The target is glutaredoxin from Dikarya.

Target sequence: MLSVAQLRLLSDATRQAIDKAVASAPVVLFMKGTPETPQCGFSRASIQILGIQGVDPNKFAAFNVLEDAELRTGIKEYSDWPTIPQLYVDKEFVGGCDILVSMHQNGELAKMLEEKKVLAPADATEGESEK

Starting minibinder: NVEKEVEKKLKEFKKEYKKYLKEGKEEGKSGLKFFYYFQKKIRKLSKEVRRILRIEIFKFLLEEDKQ

Structure prediction before any mutation:
Amino acid sequence: MLSVAQLRLLSDATRQAIDKAVASAPVVLFMKGTPETPQCGFSRASIQILGIQGVDPNKFAAFNVLEDAELRTGIKEYSDWPTIPQLYVDKEFVGGCDILVSMHQNGELAKMLEEKKVLAPADATEGESEK
Amino acid sequence: NVEKEVEKKLKEFKKEYKKYLKEGKEEGKSGLKFFYYFQKKIRKLSKEVRRILRIEIFKFLLEEDKQ
Repeated sequence: MLSVAQLRLLSDATRQAIDKAVASAPVVLFMKGTPETPQCGFSRASIQILGIQGVDPNKFAAFNVLEDAELRTGIKEYSDWPTIPQLYVDKEFVGGCDILVSMHQNGELAKMLEEKKVLAPADATEGESEK
Repeated sequence: NVEKEVEKKLKEFKKEYKKYLKEGKEEGKSGLKFFYYFQKKIRKLSKEVRRILRIEIFKFLLEEDKQ
């Protein structure tokens, strides 16, 4: 039986890079392609959901796993989730595309994003970036 | 009341989105720039209208992608 230490198949360097990426913004999406030009249907759907929800672009970061094979493999081990895309909010893994679609449809995603205060303001201001 | 406002805004979204695509700017793109633009109109709506409208918008986009 493998020890708990051996369950960490991810290199320390890759794990630290993913830790930094996940911490780089309140809302982080690992995806295939870019937010402007997604390169798979699941990544496209996920970024569209975030855009439709109105996530503040100043509180959002995306990472294109197609540009980095170690990231692509590593992020799956990091989350223990086998697919791309992957959404993180406040450094915690939320889910992939199917989970985002479900949470969008039942209102749980909107509630979470509102509670996390990552949505663009409803009334006045594009100028209120952070506090 | 809520249902009528959602239906009106959804029709507006569909019309403007299709116009946006016709301008040739959305080959292979997510439409994210259009969604940021349209948020200005969504933000003026009540919370319940916004929530339902966002669900319906995504349904529309999924149907568009299947074609």

None of these binders has been made or tested; all structures and binding outcomes are computed predictions.

## Mutant 1

What do the binder mutations L32F, K44H and I55L do to the interaction? They are predicted to loosen it, so the starting design remains the baseline, our best so far. In helix 2, F32 leaves target P35 and spreads over L50, G51, V55, P57 and F60. L55 adds target H104, and position 44 stays free. Binder K29, S30 and R54 lose hydrogen bonds, which may outweigh the added packing.

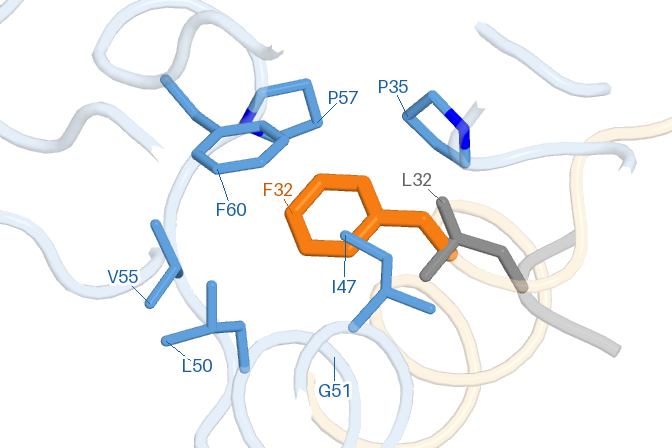
L32F, old side chain gray and new orange, with target residues including I47, L50 and F60 in blue. Only one of the repeated predictions is pictured each time, with dashes for its possible hydrogen bonds; only those that persist from model to model count as bonds in the text.

## Mutant 2

Gain, loss or no change from G28S, K29L and K40R? A large predicted loss. None of the new residues holds the target, and position 29 loses its backbone hydrogen bond to target R44. The binder shifts, and its S30 gives up hydrogen bonds to target P35 and E36. Perhaps this loop needs glycine's flexibility.

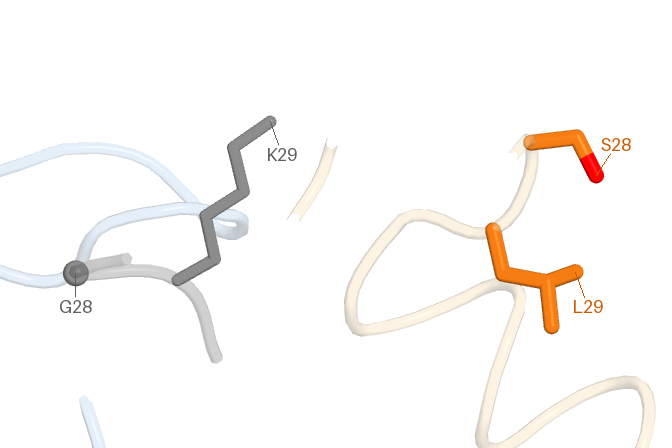
K29L and G28S, with the old binder overlaid on the new pose and no target residue near enough to show.

## Mutant 3

Do K19E, L32F and K59E improve binding, or are they a liability? They are a predicted liability. F32 trades target P35 for L50, G51 and F60, while the glutamates make little or no contact. Binder R54 again loses its hydrogen bond to target I52, hinting that fitting the ring here has a cost elsewhere.

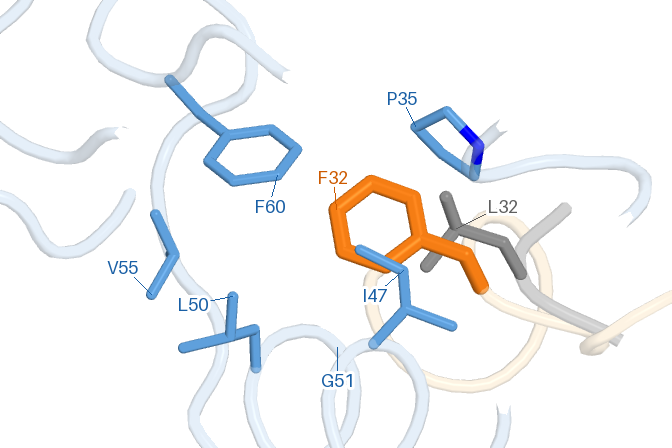
L32F beside target P35, I47, L50 and F60.

## Mutant 4

How do S30D, L32Y and D65Y alter recognition of the target? Predicted recognition worsens sharply. D30 exchanges serine's hydrogen bonds for a salt bridge to target R44, while Y65 loses its bridge to that same arginine. Y32 bonds to the backbone of target V55, apparently too little to compensate.

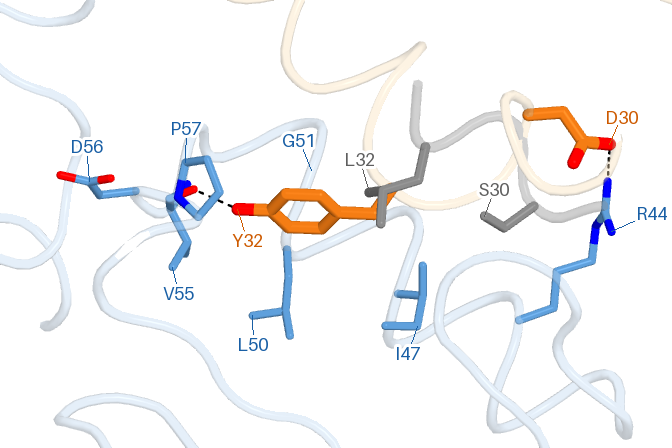
L32Y and S30D near target R44, I47 and V55.

## Mutant 5

If you try S30V, R54F and F58N, what do you anticipate? A steep predicted decline, with no reliable bound structure. In the baseline, F58 on helix 3 nestles among target A45, I49, I52, V101 and H104. Polar asparagine probably suits that largely hydrophobic patch poorly, though the other mutations also remove hydrogen-bonding side chains.

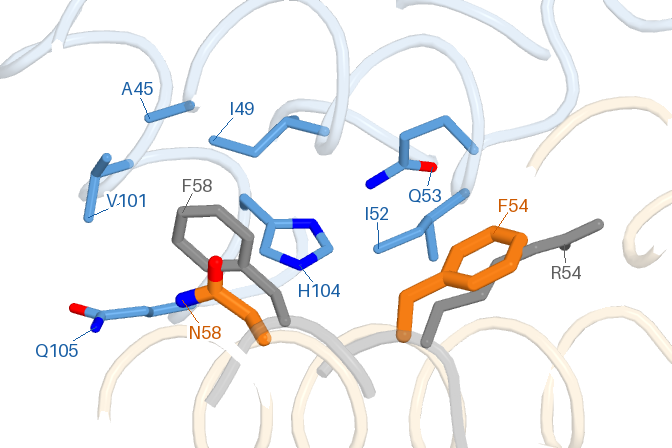
R54F and F58N with target I49, I52, V101 and H104.

## Mutant 6

How should the Y36R, I57Q and L61I mutant rank against the baseline? Far below it in predicted binding, and its placement is uncertain. Originally Y36 rests on target P57, while I57 and L61 both meet target I52. Disturbing this nonpolar packing may explain the drop, but no single mutation can be blamed.

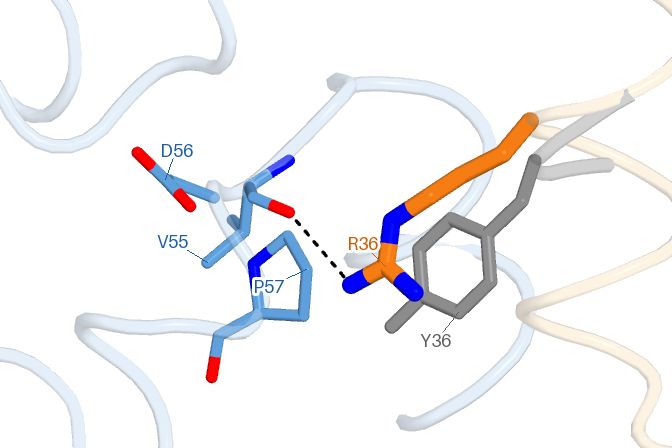
Y36R beside target V55, D56 and P57.

## Mutant 7

What do S30D, F35T and F58T do to the interaction? They are expected to loosen it greatly, and no dependable complex emerges. Both original rings lie against target I52, and small threonines probably cannot cover the same surface. The binder also loses the serine that ties its loop to target P35.

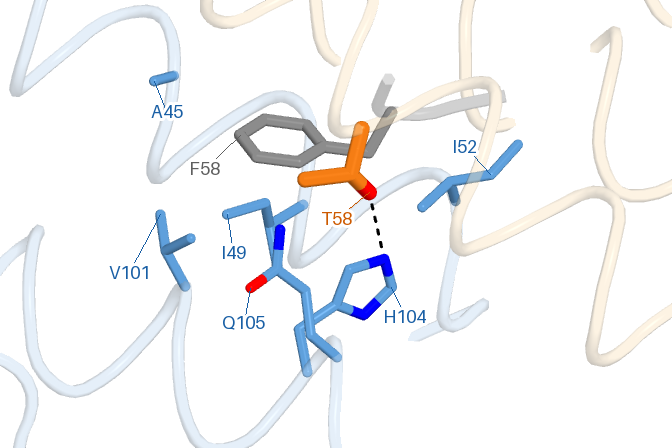
F58T facing target A45, I49, I52, V101 and H104.

## Mutant 8

Gain, loss or no change from K15E, L32F and Q39A? A predicted gain, and all three enter the baseline. F32 contacts target L50, G51, P57 and F60 and forms a backbone hydrogen bond with P35, although the binder's loop loses bonds. A39 leans on target I52, replacing glutamine's hydrogen bonds to G51 and I52, and E15 stays clear. Since L32F fares worse when Q39 is present, the smaller alanine may help helix 2 accommodate the ring.

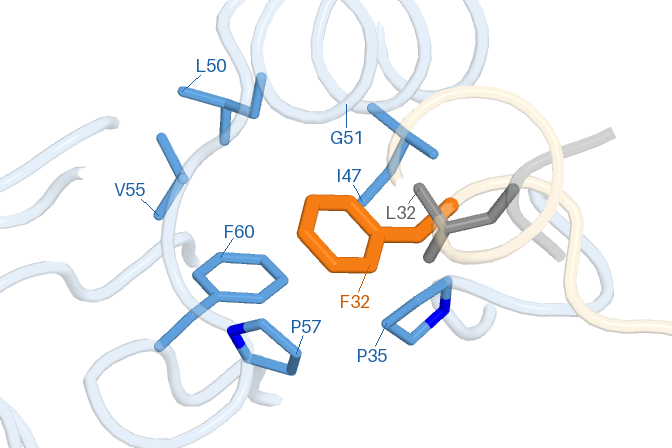
L32F among target P35, L50, P57 and F60.

## Mutant 9

Do K4E, F35L and I55L improve binding, or are they a liability? Neither; they are predicted to be about neutral, and the baseline stands. L35 keeps the ring's contacts with target Q48, G51 and I52, suggesting that aromaticity is dispensable here. L55 adds target H104, and E4 lies outside the interface.

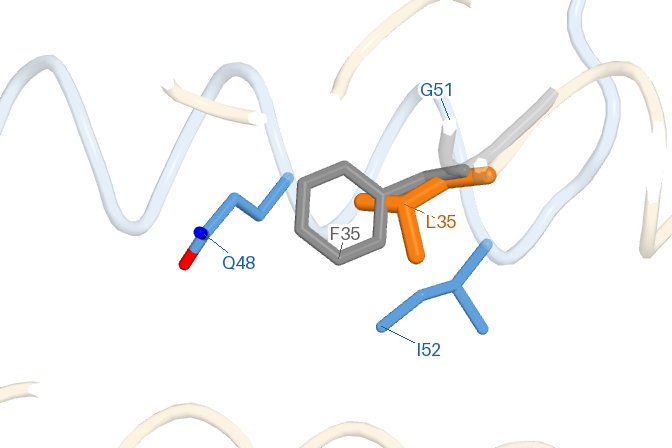
F35L against target Q48, G51 and I52.

## Mutant 10

How do Y17F, R54A and D65E alter recognition? Modelled recognition is essentially unchanged, so none is kept. A54 loses contact with target I52, but its hydrogen bond to H104 uses the binder's backbone and survives. E65 preserves the salt bridge to target R44, and F17 has no lasting contact.

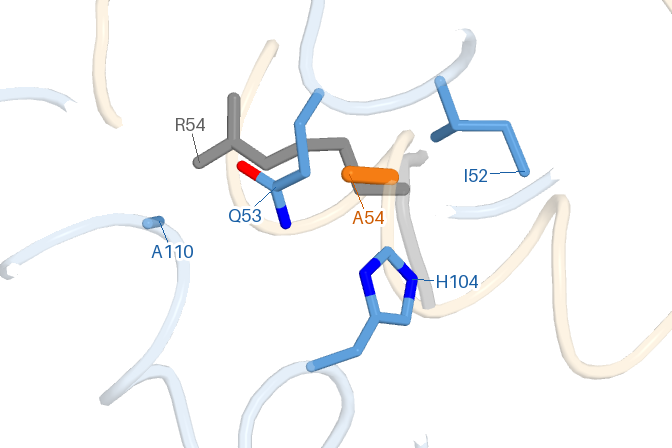
R54A near target I52, Q53 and H104.

## Mutant 11

What would you anticipate from K29I, A39M and I55N? A decline in predicted binding. M39 still meets target I52, N55 adds a hydrogen bond to target Q105, and I29 is unengaged. The binder shifts, however, and F32 loses its bond to target P35. Methionine's bulk is one possible cause.

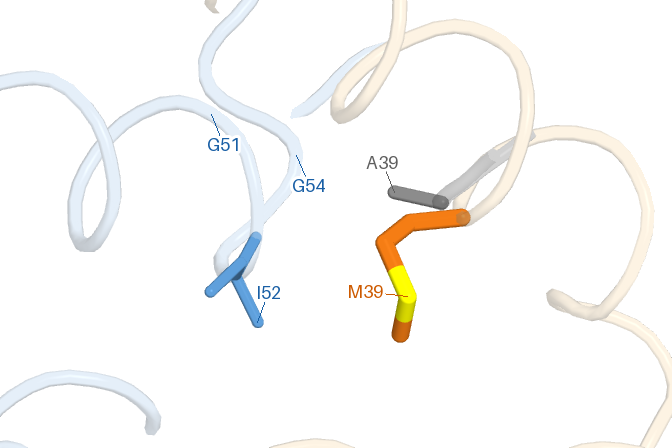
A39M beside target G51, I52 and G54.

## Mutant 12

Where should the F32R, R43E and F58Y mutant rank? Far below the baseline in predicted binding, with no trustworthy arrangement to inspect. Arginine brings charge where F32 meets nonpolar target L50 and F60, and tyrosine adds a hydroxyl near target I49 and V101. Either could be costly, as could reversing the charge beside target A122.

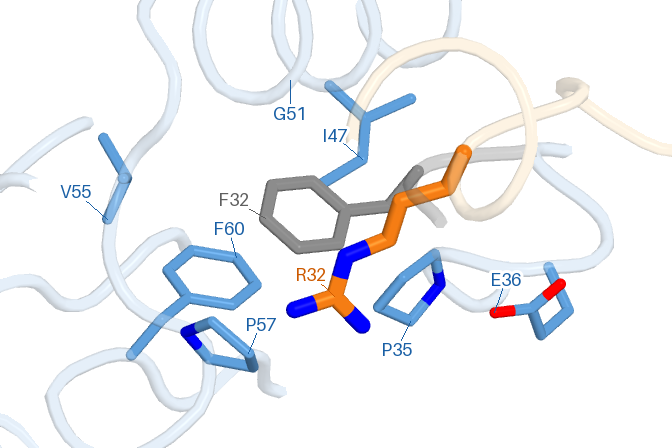
F32R with target P35, I47, P57 and F60.

## Mutant 13

What do F32T, S46L and F58S do to the interaction? They loosen it severely in the prediction, leaving the binder's position unresolved. Binder S46 has no stable contact to lose, so the likelier cause is replacing both interface rings with small polar side chains.

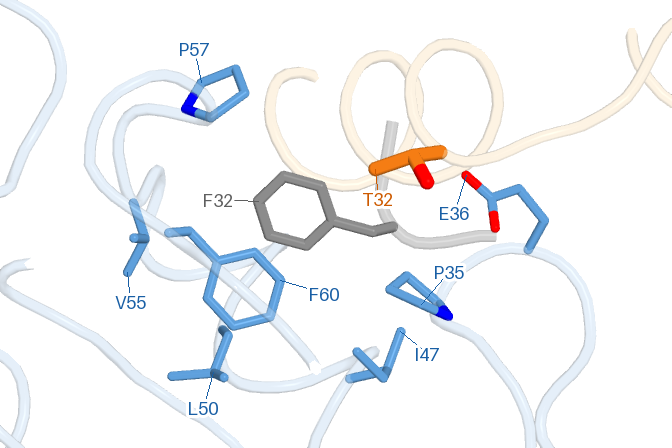
F32T overlaid on the earlier design's pose, near target I47, L50 and F60.

## Mutant 14

Gain, loss or no change from F35N, I42V and R51H? A computed gain, and this mutant becomes the baseline. Where R51 has no steady partner, H51 bonds to the backbone of target Q105 and touches N106. N35 keeps target G51 and I52 but releases Q48, and V42 stays off the interface. The binder's loop also gains hydrogen bonds to target R44 and P35. Histidine is a plausible contributor, but its effect is not isolated.

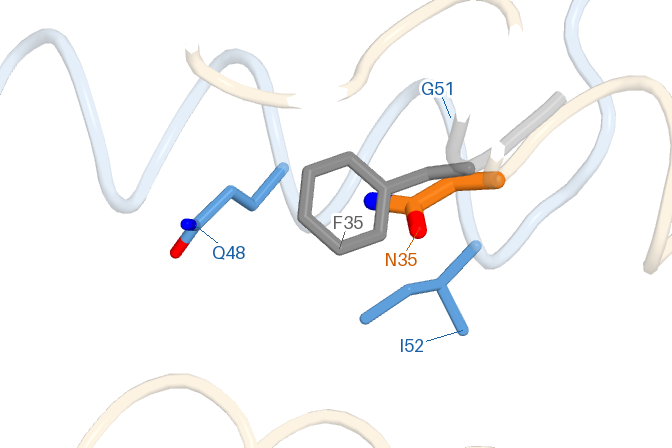
F35N beside target Q48, G51 and I52.

## Mutant 15

Are Y37M, K44H and I55L an improvement or a liability? Neither; predicted binding holds, and the baseline is unchanged. M37 and H44 make no persistent contact, and L55 again reaches target H104 without evident benefit.

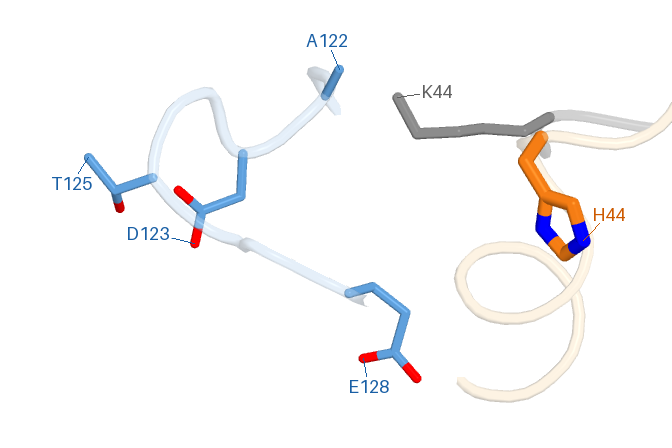
K44H near target A122, D123, T125 and E128.

## Mutant 16

How do K44H, I55L and I57Q alter recognition? It is predicted to stay about the same, so none is carried forward. Q57 rests on target I52 as isoleucine does, perhaps through its methylene groups. H44 only grazes target E126, and L55 gains target H104 as binder R54 stops packing there.

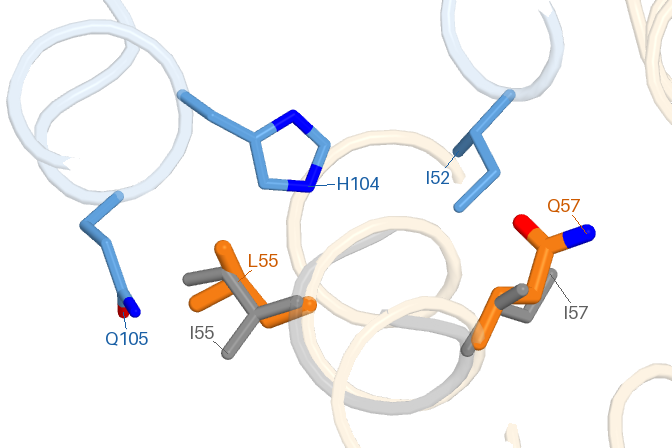
I55L and I57Q with target I52, H104 and Q105.

## Mutant 17

If you try A39H, R43Y and L61W, what do you expect? A large decline in modelled binding. H39 presses on target G54, Y43 swaps a hydrogen bond to target A120 for contact with A122, and W61 loses target I52. Binder F32 also leaves target L50, so the added bulk at 39 and 61 may keep the helices from settling.

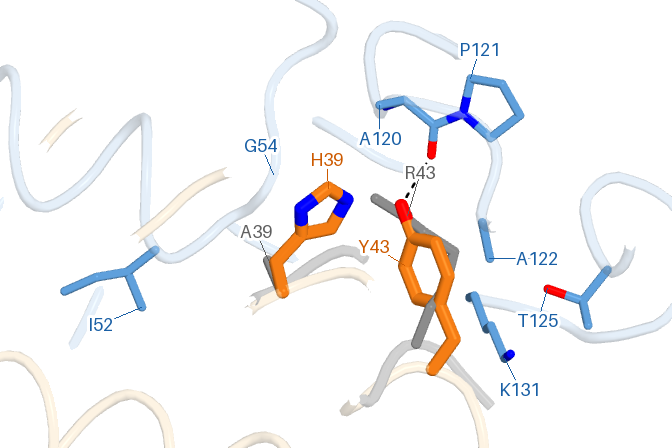
R43Y and A39H near target G54, A120 and A122.

## What this target wants

The best design overall is mutant 14, which carries K15E, L32F, F35N, Q39A, I42V and R51H and is predicted to bind better than the start.

Its sequence: NVEKEVEKKLKEFKEEYKKYLKEGKEEGKSGFKFNYYFAKKVRKLSKEVRHILRIEIFKFLLEEDKQ

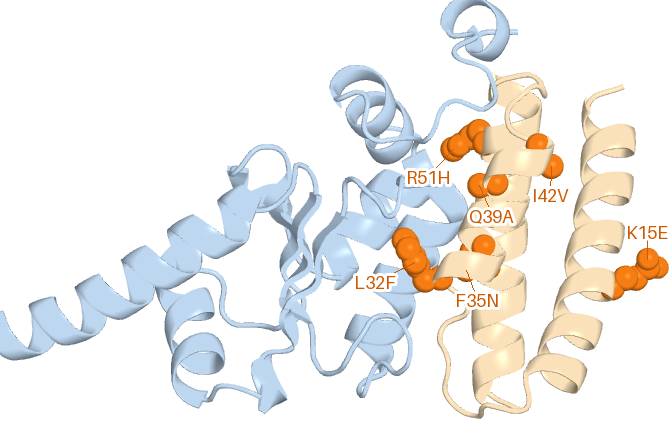
The whole complex, target pale blue and binder pale orange, with side chains that differ from the start as orange spheres.

The predictions favor two hydrophobic anchors: binder F32 against target I47, L50, P57 and F60, and binder F58 against target A45, I49, I52, V101 and H104. F32 appears in a gain only when accompanied by a small alanine at 39. Binder Y36 and L61 extend the packing over target P57 and I52, respectively.

Around these, they favor polar contacts: a binder loop with G28 and S30, an acidic residue at 65 for target R44, and possibly histidine at 51 for target Q105. Binder position 35 accepts leucine or asparagine, 54 alanine, 55 leucine and 57 glutamine, at least in some combinations.

They disfavor polar or charged replacements for either anchor, replacing binder S30 or L61, and bulk at 39. Because the mutations always come in groups, each of these preferences remains an inference.